Nanobody replacements against an HTH dtxR-type domain-containing protein

The target is an HTH dtxR-type domain-containing protein from Bacillota, possibly a single domain of it.

Target sequence: MKLHASGEDYLEAILVLKKKLDMVRSVDVARHMGVSKPSVCVAVNTLKDGGFLTMDEDHLLHLTDVGREVAEKIYERHCFFTEQLIAAGVDPETAEVDACRIEHVISNESFERLKEAAFRNQESEISALSKAIKDKPIE

Starting nanobody, numbered sequentially along the chain: DVQLVESGGGVVQPGGSLRLSCVASGYISSNYSMGWYRQAPGKEREKVAHILFTGSIYYADSAKGRFTISRDESKNTVYLQMNSLRPEDTAAYYCRARNRFTNPAYWGQGTLVTVSS

Folding the sequences together gives this model.
């Protein structure tokens, strides 16, 4: 089954693997994601055709600038939603699973507005804490 | 398939320490989130500590400040250092692993921790 979500997951996986390994091959992606090598091969070919990654003569995978931009955004969304869900009281494992789903379906506009709203709430909480500290002598 | 094997359990006095290990076989990568759960007799299984895919760490309130989860990817192992143990920490401790992309979850067989005088 082809999911736009799965294509983005592959790009994110390659981004993360590139930080650890000098040379990333399809087998590394398969191990990382827990999927079969044939599934990776299909996904890689689709992403190559779309201009998101390239494969060199040694069969090493490289993100294009566009592919990297997608991968970095998806990774950012994952971290944000995982954190927000945990802060709302969701079990961390459930939060991580749900974040994996949300990160692919949310529009960039909605994500950016949610980040801004979360930042304002954080500032409000920090401001309230700072006032409480000023009103209470440190012993 | 992934198999998880816990070790390091035993009998210890209150205030003592134990270090649990969970060695994974098969294809465990840093993309797996790993955690420790425990189940006391007659109680429901509860989460103790968790390392997310990103490396972020979460502790249950009952474990904060006393337990430390850590991971050694080169040994394919996750640890739970348990300090200042209390009788209520007595339980079977289980290691759990999950690949965030495909959602299979794996459990170890458990290792028993008994805290008593």
């Amino acid at each position: 089954m082809k999911l736009h979500a799965s294509g983005e997951d592959y790009l994110e996986a390659i981004l993360v693997l590139k930080k650890k390994l000098d040379m990333v091959r399809s087998v590394d992606v398969a191990r990382h994601m827990g999927v079969s090598k044939p599934s990776v091969c299909v996904a890689v070919n689709t992403l190559k055709d779309g201009g998101f990654l390239t494969m060199d003569e040694d069969h090493l995978l490289h993100l294009t600038d566009v592919g990297r931009e997608v991968a970095e955004k998806i990774y950012e969304r994952h971290c944000f939603f995982t954190e927000q869900l945990i802060a709302a009281g969701v079990d961390p494992e459930t939060a991580e699973v749900d974040a994996c789903r949300i990160e692919h379906v949310i529009s960039n506009e909605s994500f950016e507005r949610l980040k801004e709203a979360a930042f304002r709430n954080q500032e409000s909480e920090i401001s309230a804490l700072s006032k409480a500290i000023k009103d209470k002598p440190i012993e | 398939d992934v198999q998880l094997v816990e070790s390091g359990g035993g009998v210890v006095q209150p205030g003592g320490s134990l270090r649990l290990s969970c060695v994974a076989s098969g294809y465990i990568s840093s993309n797996y989130s790993m955690g420790w759960y425990r189940q006391a007799p007659g109680k429901e299984r509860e989460k103790v500590a968790h390392i997310l895919f990103t490396g972020s760490i979460y502790y249950a309130d009952s474990a904060k400040g006393r337990f430390t989860i850590s991971r050694d990817e080169s040994k394919n192992t996750v640890y739970l250092q348990m300090n200042s143990l209390r009788p209520e920490d007595t339980a079977a401790y289980y290691c759990r692993a999950r690949n965030r992309f495909t959602n299979p979850a794996y459990w170890g067989q458990g290792t028993l921790v008994t805290v008593s005088s």

All structures and binding outcomes here are computational predictions, not measurements.

Trial 1. Problem: The starting binder is the first template, the running best on which replacements are made. What does Ser29Leu+Arg96Lys, in CDR1 and CDR3, do? Solution: Predicted affinity is about the same, so the template stays. Lys96 preserves arginine's packing and salt bridge with target Glu93. Leu29 loses serine's hydrogen bond to the backbone of target His32 and only grazes that residue.

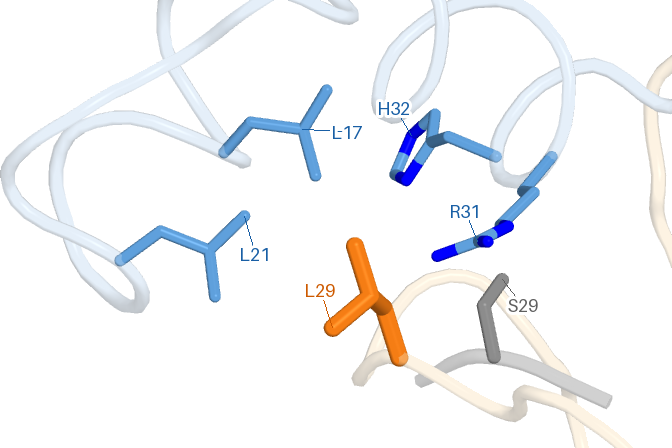
Ser29Leu, with the old side chain gray, the new one orange, and target Leu17, Leu21, Arg31 and His32 blue. These views use one predicted model apiece and draw its polar contacts as dashes; the text goes by what most predictions agree on, which may be fewer bonds.

Trial 2. Problem: How does Ser30Pro in CDR1 fare? Solution: The modelled interaction is essentially unchanged, and serine is retained. Proline has no hydroxyl and gives up the hydrogen bond to target Lys20, suggesting that this bond contributes little here.

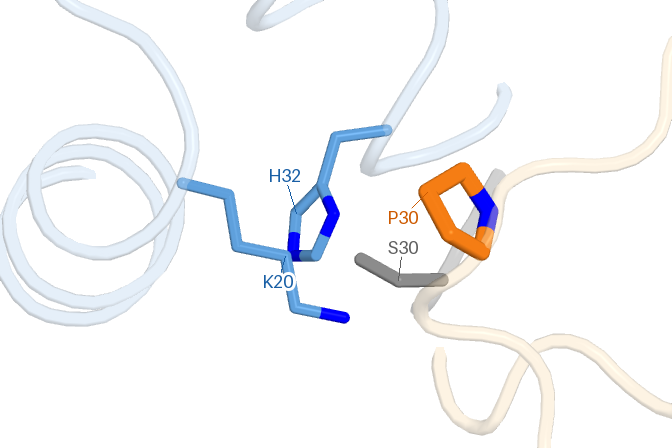
Ser30Pro beside target Lys20 and His32.

Trial 3. Problem: What follows from Ser29Arg in CDR1? Solution: The calculation has no clear preference, so the template stands. The hydrogen bond to the backbone of target His32 disappears, and arginine sits near the likewise positive target Arg31. This pose appears to tolerate both changes.

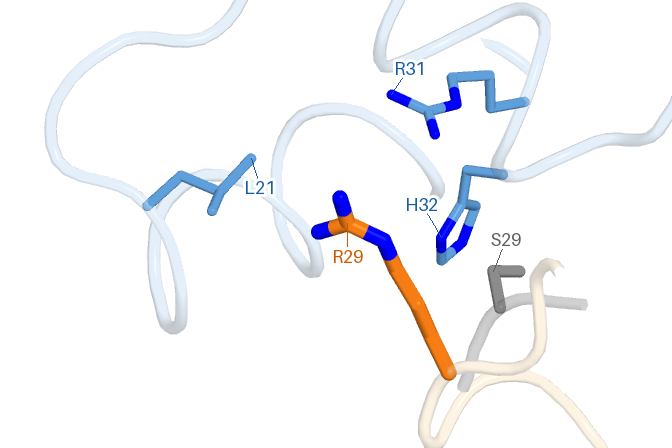
Ser29Arg with target Leu21, Arg31 and His32.

Trial 4. Problem: What is the effect of Leu52Ala in CDR2? Solution: Predicted binding holds steady, and leucine stays. Alanine loses most of leucine's contact with target Pro92 and Glu96. Binder Phe53 trades contact with target Tyr75 for Glu96, which may compensate.

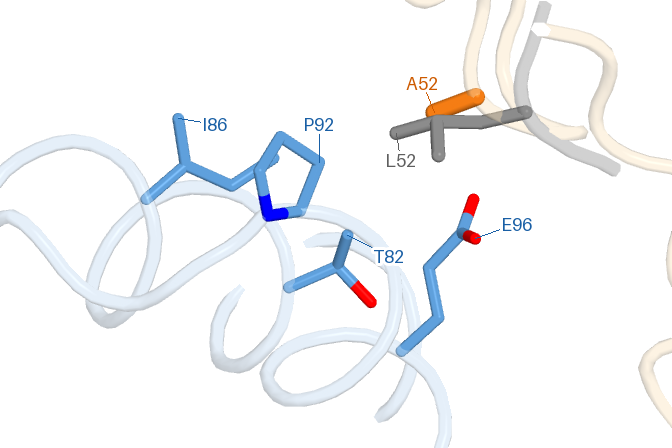
Leu52Ala with target Thr82, Ile86, Pro92 and Glu96.

Trial 5. Problem: How does Asn103Arg in CDR3 compare with the template? Solution: It is predicted to bind about equally well and is not adopted. Asparagine has no stable target contact in this template, and arginine only brings a positive charge near target Arg101.

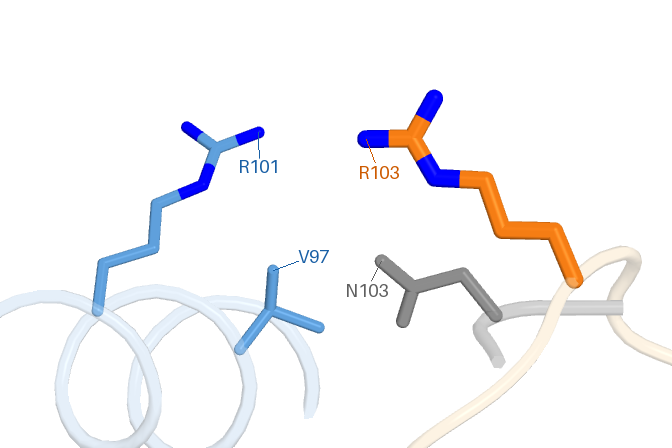
Asn103Arg near target Val97 and Arg101.

Trial 6. Problem: What does Arg98Tyr in CDR3 do? Solution: Predicted affinity rises sharply, and this design becomes the template. Tyrosine still lies against target Glu93, though arginine's salt bridge to it and contact with target Val97 are gone. Binder Phe53 gains packing with target Val16 and Glu96, as does binder Phe101 with target Cys100. The ring may let the loops seat more snugly, outweighing losses that include the salt bridge from binder Lys47 to target Asp91.

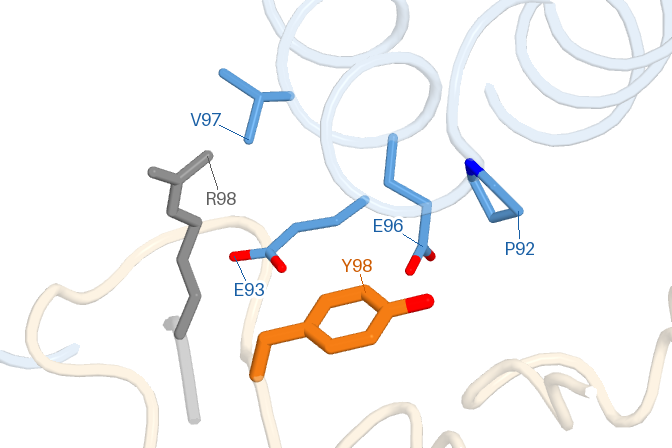
Arg98Tyr with target Pro92, Glu93, Glu96 and Val97.

Trial 7. Problem: How does Ser33Tyr+Tyr58Ser, in CDR1 and CDR2, fare? Solution: It is predicted to bind far worse and is dropped. In the template, Ser33 hydrogen-bonds to target Glu96 and Tyr58 rests on target Ile86. The variant cannot be placed reliably on the target. Crowding at binder position 33 and lost packing at 58 are both plausible causes.

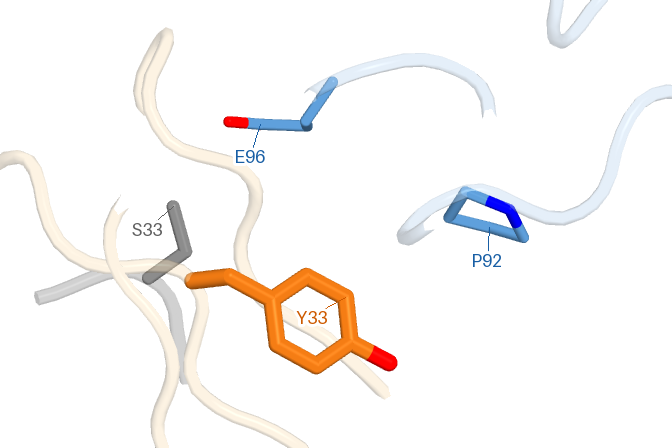
Ser33Tyr beside target Pro92 and Glu96.

Trial 8. Problem: What happens with Ser30Thr+Tyr98Leu, in CDR1 and CDR3? Solution: The modelled interaction gets weaker, leaving the template in place. Thr30 hydrogen-bonds to target Lys20, which serine now merely rests against, and Leu98 still touches target Glu93. Binder Phe53, however, loses its packing with target Val16 and Glu96. Removing the ring may be responsible, but the replacements are not tested separately.

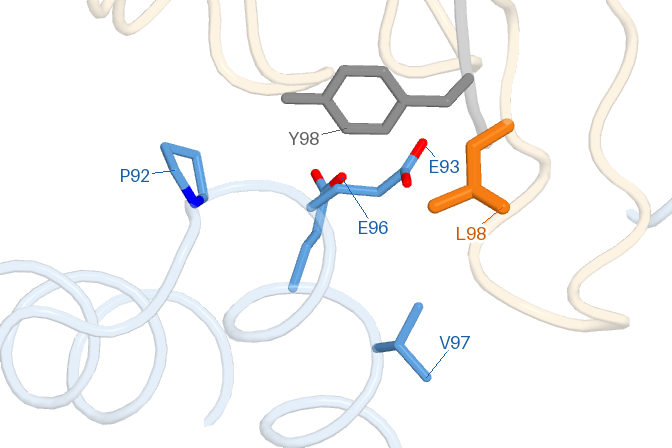
Tyr98Leu with target Pro92, Glu93, Glu96 and Val97.

Trial 9. Problem: What is the result of Tyr27Glu+Tyr98Met, in CDR1 and CDR3? Solution: Predicted affinity falls, and neither is kept. Glu27 adds a salt bridge to the existing packing with target Arg31, while Met98 reaches target Val97 as well as Glu93. Yet binder Phe53 again loses contact with target Val16 and Glu96, hinting that this packing matters more than an extra charge pair.

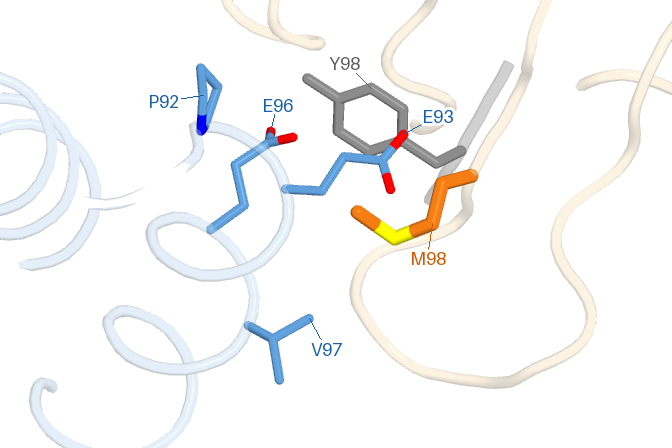
Tyr98Met with target Pro92, Glu93, Glu96 and Val97.

Trial 10. Problem: How does the calculation treat Tyr58Asp+Asn99Ala, in CDR2 and CDR3? Solution: The pair is strongly disfavored and set aside. It removes the ring resting on target Ile86 and the amide that hydrogen-bonds to the backbone of target His32. No reliable complex emerges, so contacts cannot show which loss matters more.

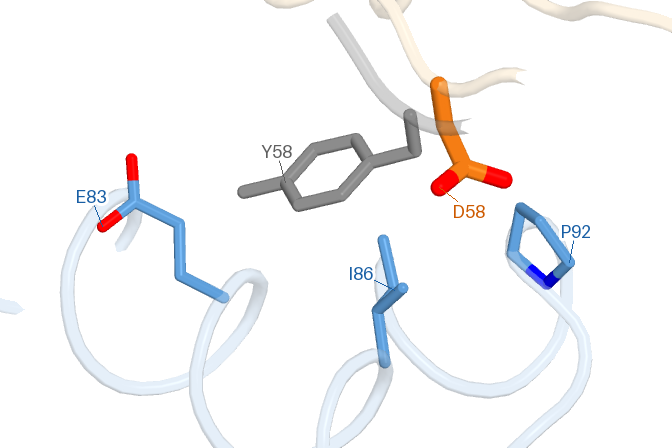
Tyr58Asp near target Glu83, Ile86 and Pro92.

Trial 11. Problem: What does Ser29Arg in CDR1 do now that the template carries Tyr98? Solution: The variant is predicted to bind more weakly, so serine stays. Neither side chain makes a lasting target contact, leaving the result unexplained. A replacement that is neutral on one template need not be neutral on another.

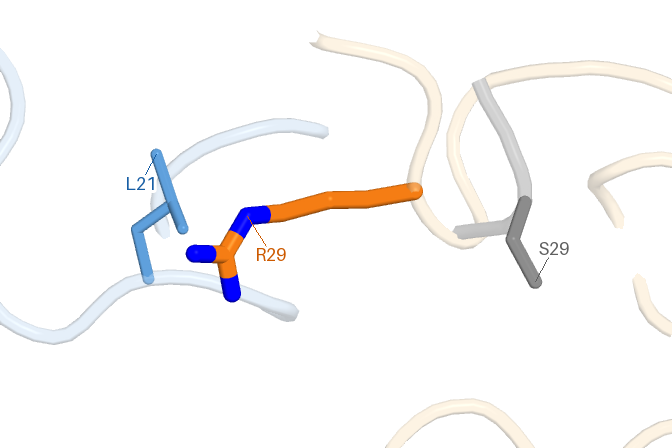
Ser29Arg near target Leu21, with the old binder superimposed on the new pose.

Trial 12. Problem: How does Tyr27Leu in CDR1 fare? Solution: It is predicted to bind worse and is discarded. Tyrosine lies against target Arg31, whereas leucine finds no steady partner. A flat ring probably suits that arginine better than a branched hydrocarbon does. Binder CDR2 also loses packing with target Val16, Tyr75 and Glu96.

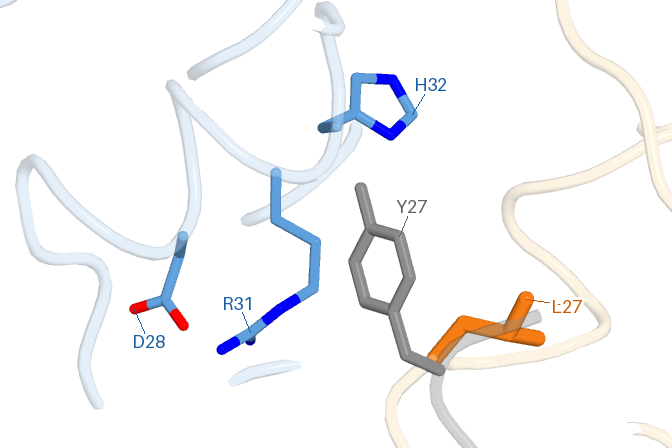
Tyr27Leu with target Asp28, Arg31 and His32.

Trial 13. Problem: What follows from Asn31Ser+Asn99Asp, in CDR1 and CDR3? Solution: The modelled interaction gets stronger, and both enter the template. Ser31 keeps asparagine's packing with target His32 and adds backbone-mediated hydrogen bonds to it, while Asp99 gives up a bond to that residue's backbone. New hydrogen bonds also join binder Ser30 to target His32 and binder Thr102 to the backbone of target Gly34. This rearranged network may explain the gain, though neither replacement can be credited alone.

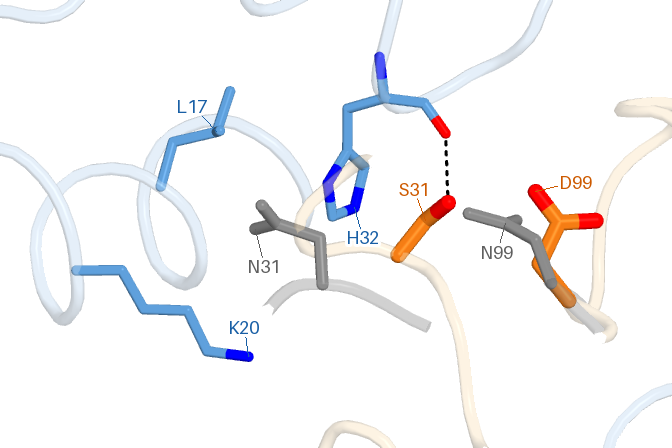
Asn31Ser+Asn99Asp with target Leu17, Lys20 and His32.

Trial 14. Problem: What is the effect of Tyr58Glu in CDR2? Solution: Predicted affinity falls steeply, and tyrosine remains. The ring covers hydrophobic target Ile86, while the glutamate variant yields no trustworthy pose. A carboxylate is presumably a poor partner for that surface, especially with target Glu83 nearby.

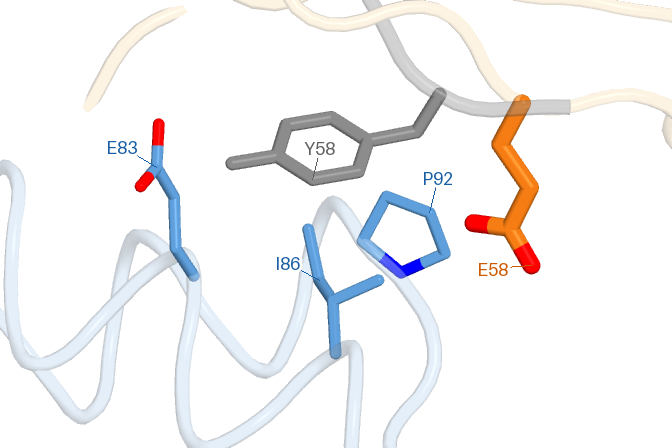
Tyr58Glu near target Glu83, Ile86 and Pro92.

Trial 15. Problem: What happens with His50Leu in CDR2? Solution: It is heavily disfavored by the calculation, so histidine stays. Both side chains touch target Pro92. Binder Phe53 and Phe101 lose packing with target Glu96 and Asp9 respectively, but polar contacts form elsewhere, and these shifts do not readily explain so large a drop.

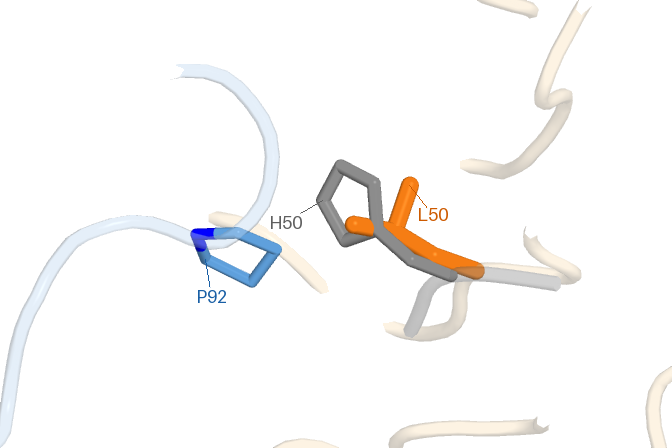
His50Leu beside target Pro92.

Trial 16. Problem: How does Tyr98Phe in CDR3 compare with the template? Solution: It is predicted to bind more tightly and is carried forward. Phenylalanine keeps the contact with target Glu93 and adds one with target Pro92. Without the hydroxyl, the ring may settle more easily against the nonpolar proline.

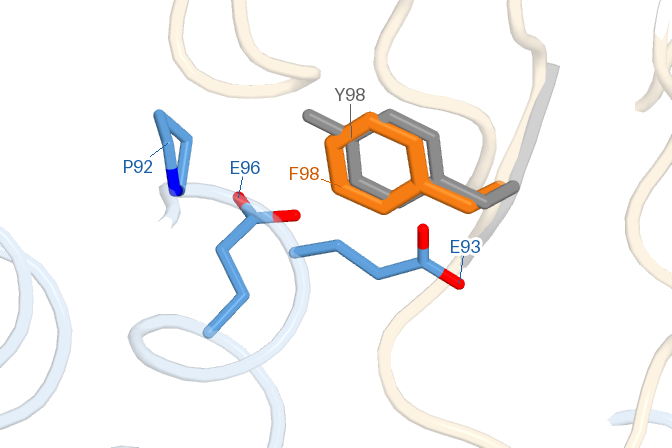
Tyr98Phe with target Pro92, Glu93 and Glu96.

Trial 17. Problem: What does Phe53Tyr in CDR2 do? Solution: Predicted affinity hardly moves, and the template stands. Tyrosine preserves packing with target Val16, His78 and Glu96 and adds hydrogen bonds to target Glu12 and His78. These bonds may only repay the cost of taking the hydroxyl out of water.

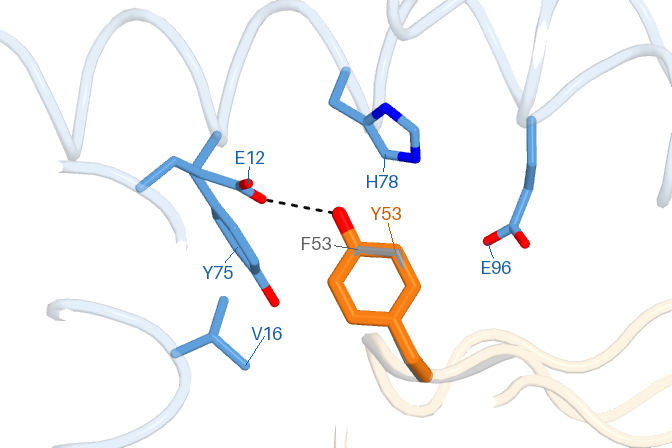
Phe53Tyr with target Glu12, Val16, Tyr75, His78 and Glu96.

The best design overall comes from trial 16. It carries Asn31Ser+Arg98Phe+Asn99Asp and is predicted to bind far better than the starting nanobody.

Final sequence: DVQLVESGGGVVQPGGSLRLSCVASGYISSSYSMGWYRQAPGKEREKVAHILFTGSIYYADSAKGRFTISRDESKNTVYLQMNSLRPEDTAAYYCRAFDRFTNPAYWGQGTLVTVSS

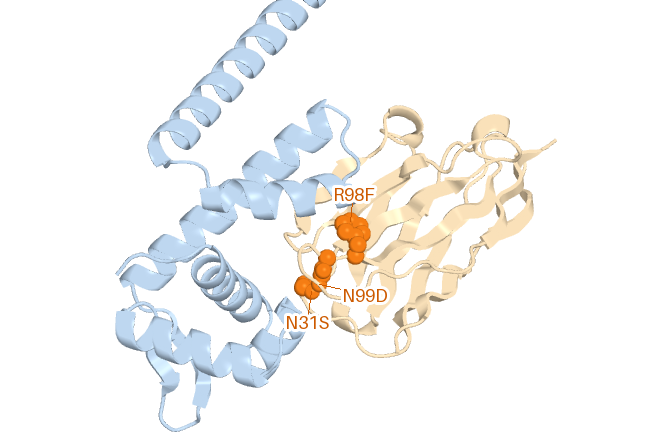
The whole final complex, with the target pale blue, the binder pale orange and side chains that differ from the start as orange spheres.

The predictions favor a binder that lays aromatic rings on this target's helices. Binder position 98 does best with phenylalanine against target Pro92 and Glu93, followed by tyrosine, with arginine far behind despite its salt bridge. Binder Tyr58 on target Ile86, His50 on target Pro92 and Tyr27 on target Arg31 are worth keeping, and position 53 accepts phenylalanine or tyrosine.

Polar contacts complete the modelled interface. Binder Ser31 and Asp99 are favored as a pair, with the small serines at 30 and 31 bonding to target His32. Binder Ser33 hydrogen-bonds to target Glu96, and binder Glu73, Arg96 and Arg100 form salt bridges with target Lys20, Glu93 and Glu12 respectively, although no trial isolates their contributions.

The calculations argue against giving the binder an acid at 58, leucine at 27 or 50, or arginine at 29 alongside Tyr98. Leucine and methionine at 98 are also doubtful, though each is tried only in a pair. Adding a salt bridge or hydrogen bond is no assurance of tighter predicted binding, particularly when ring packing is lost.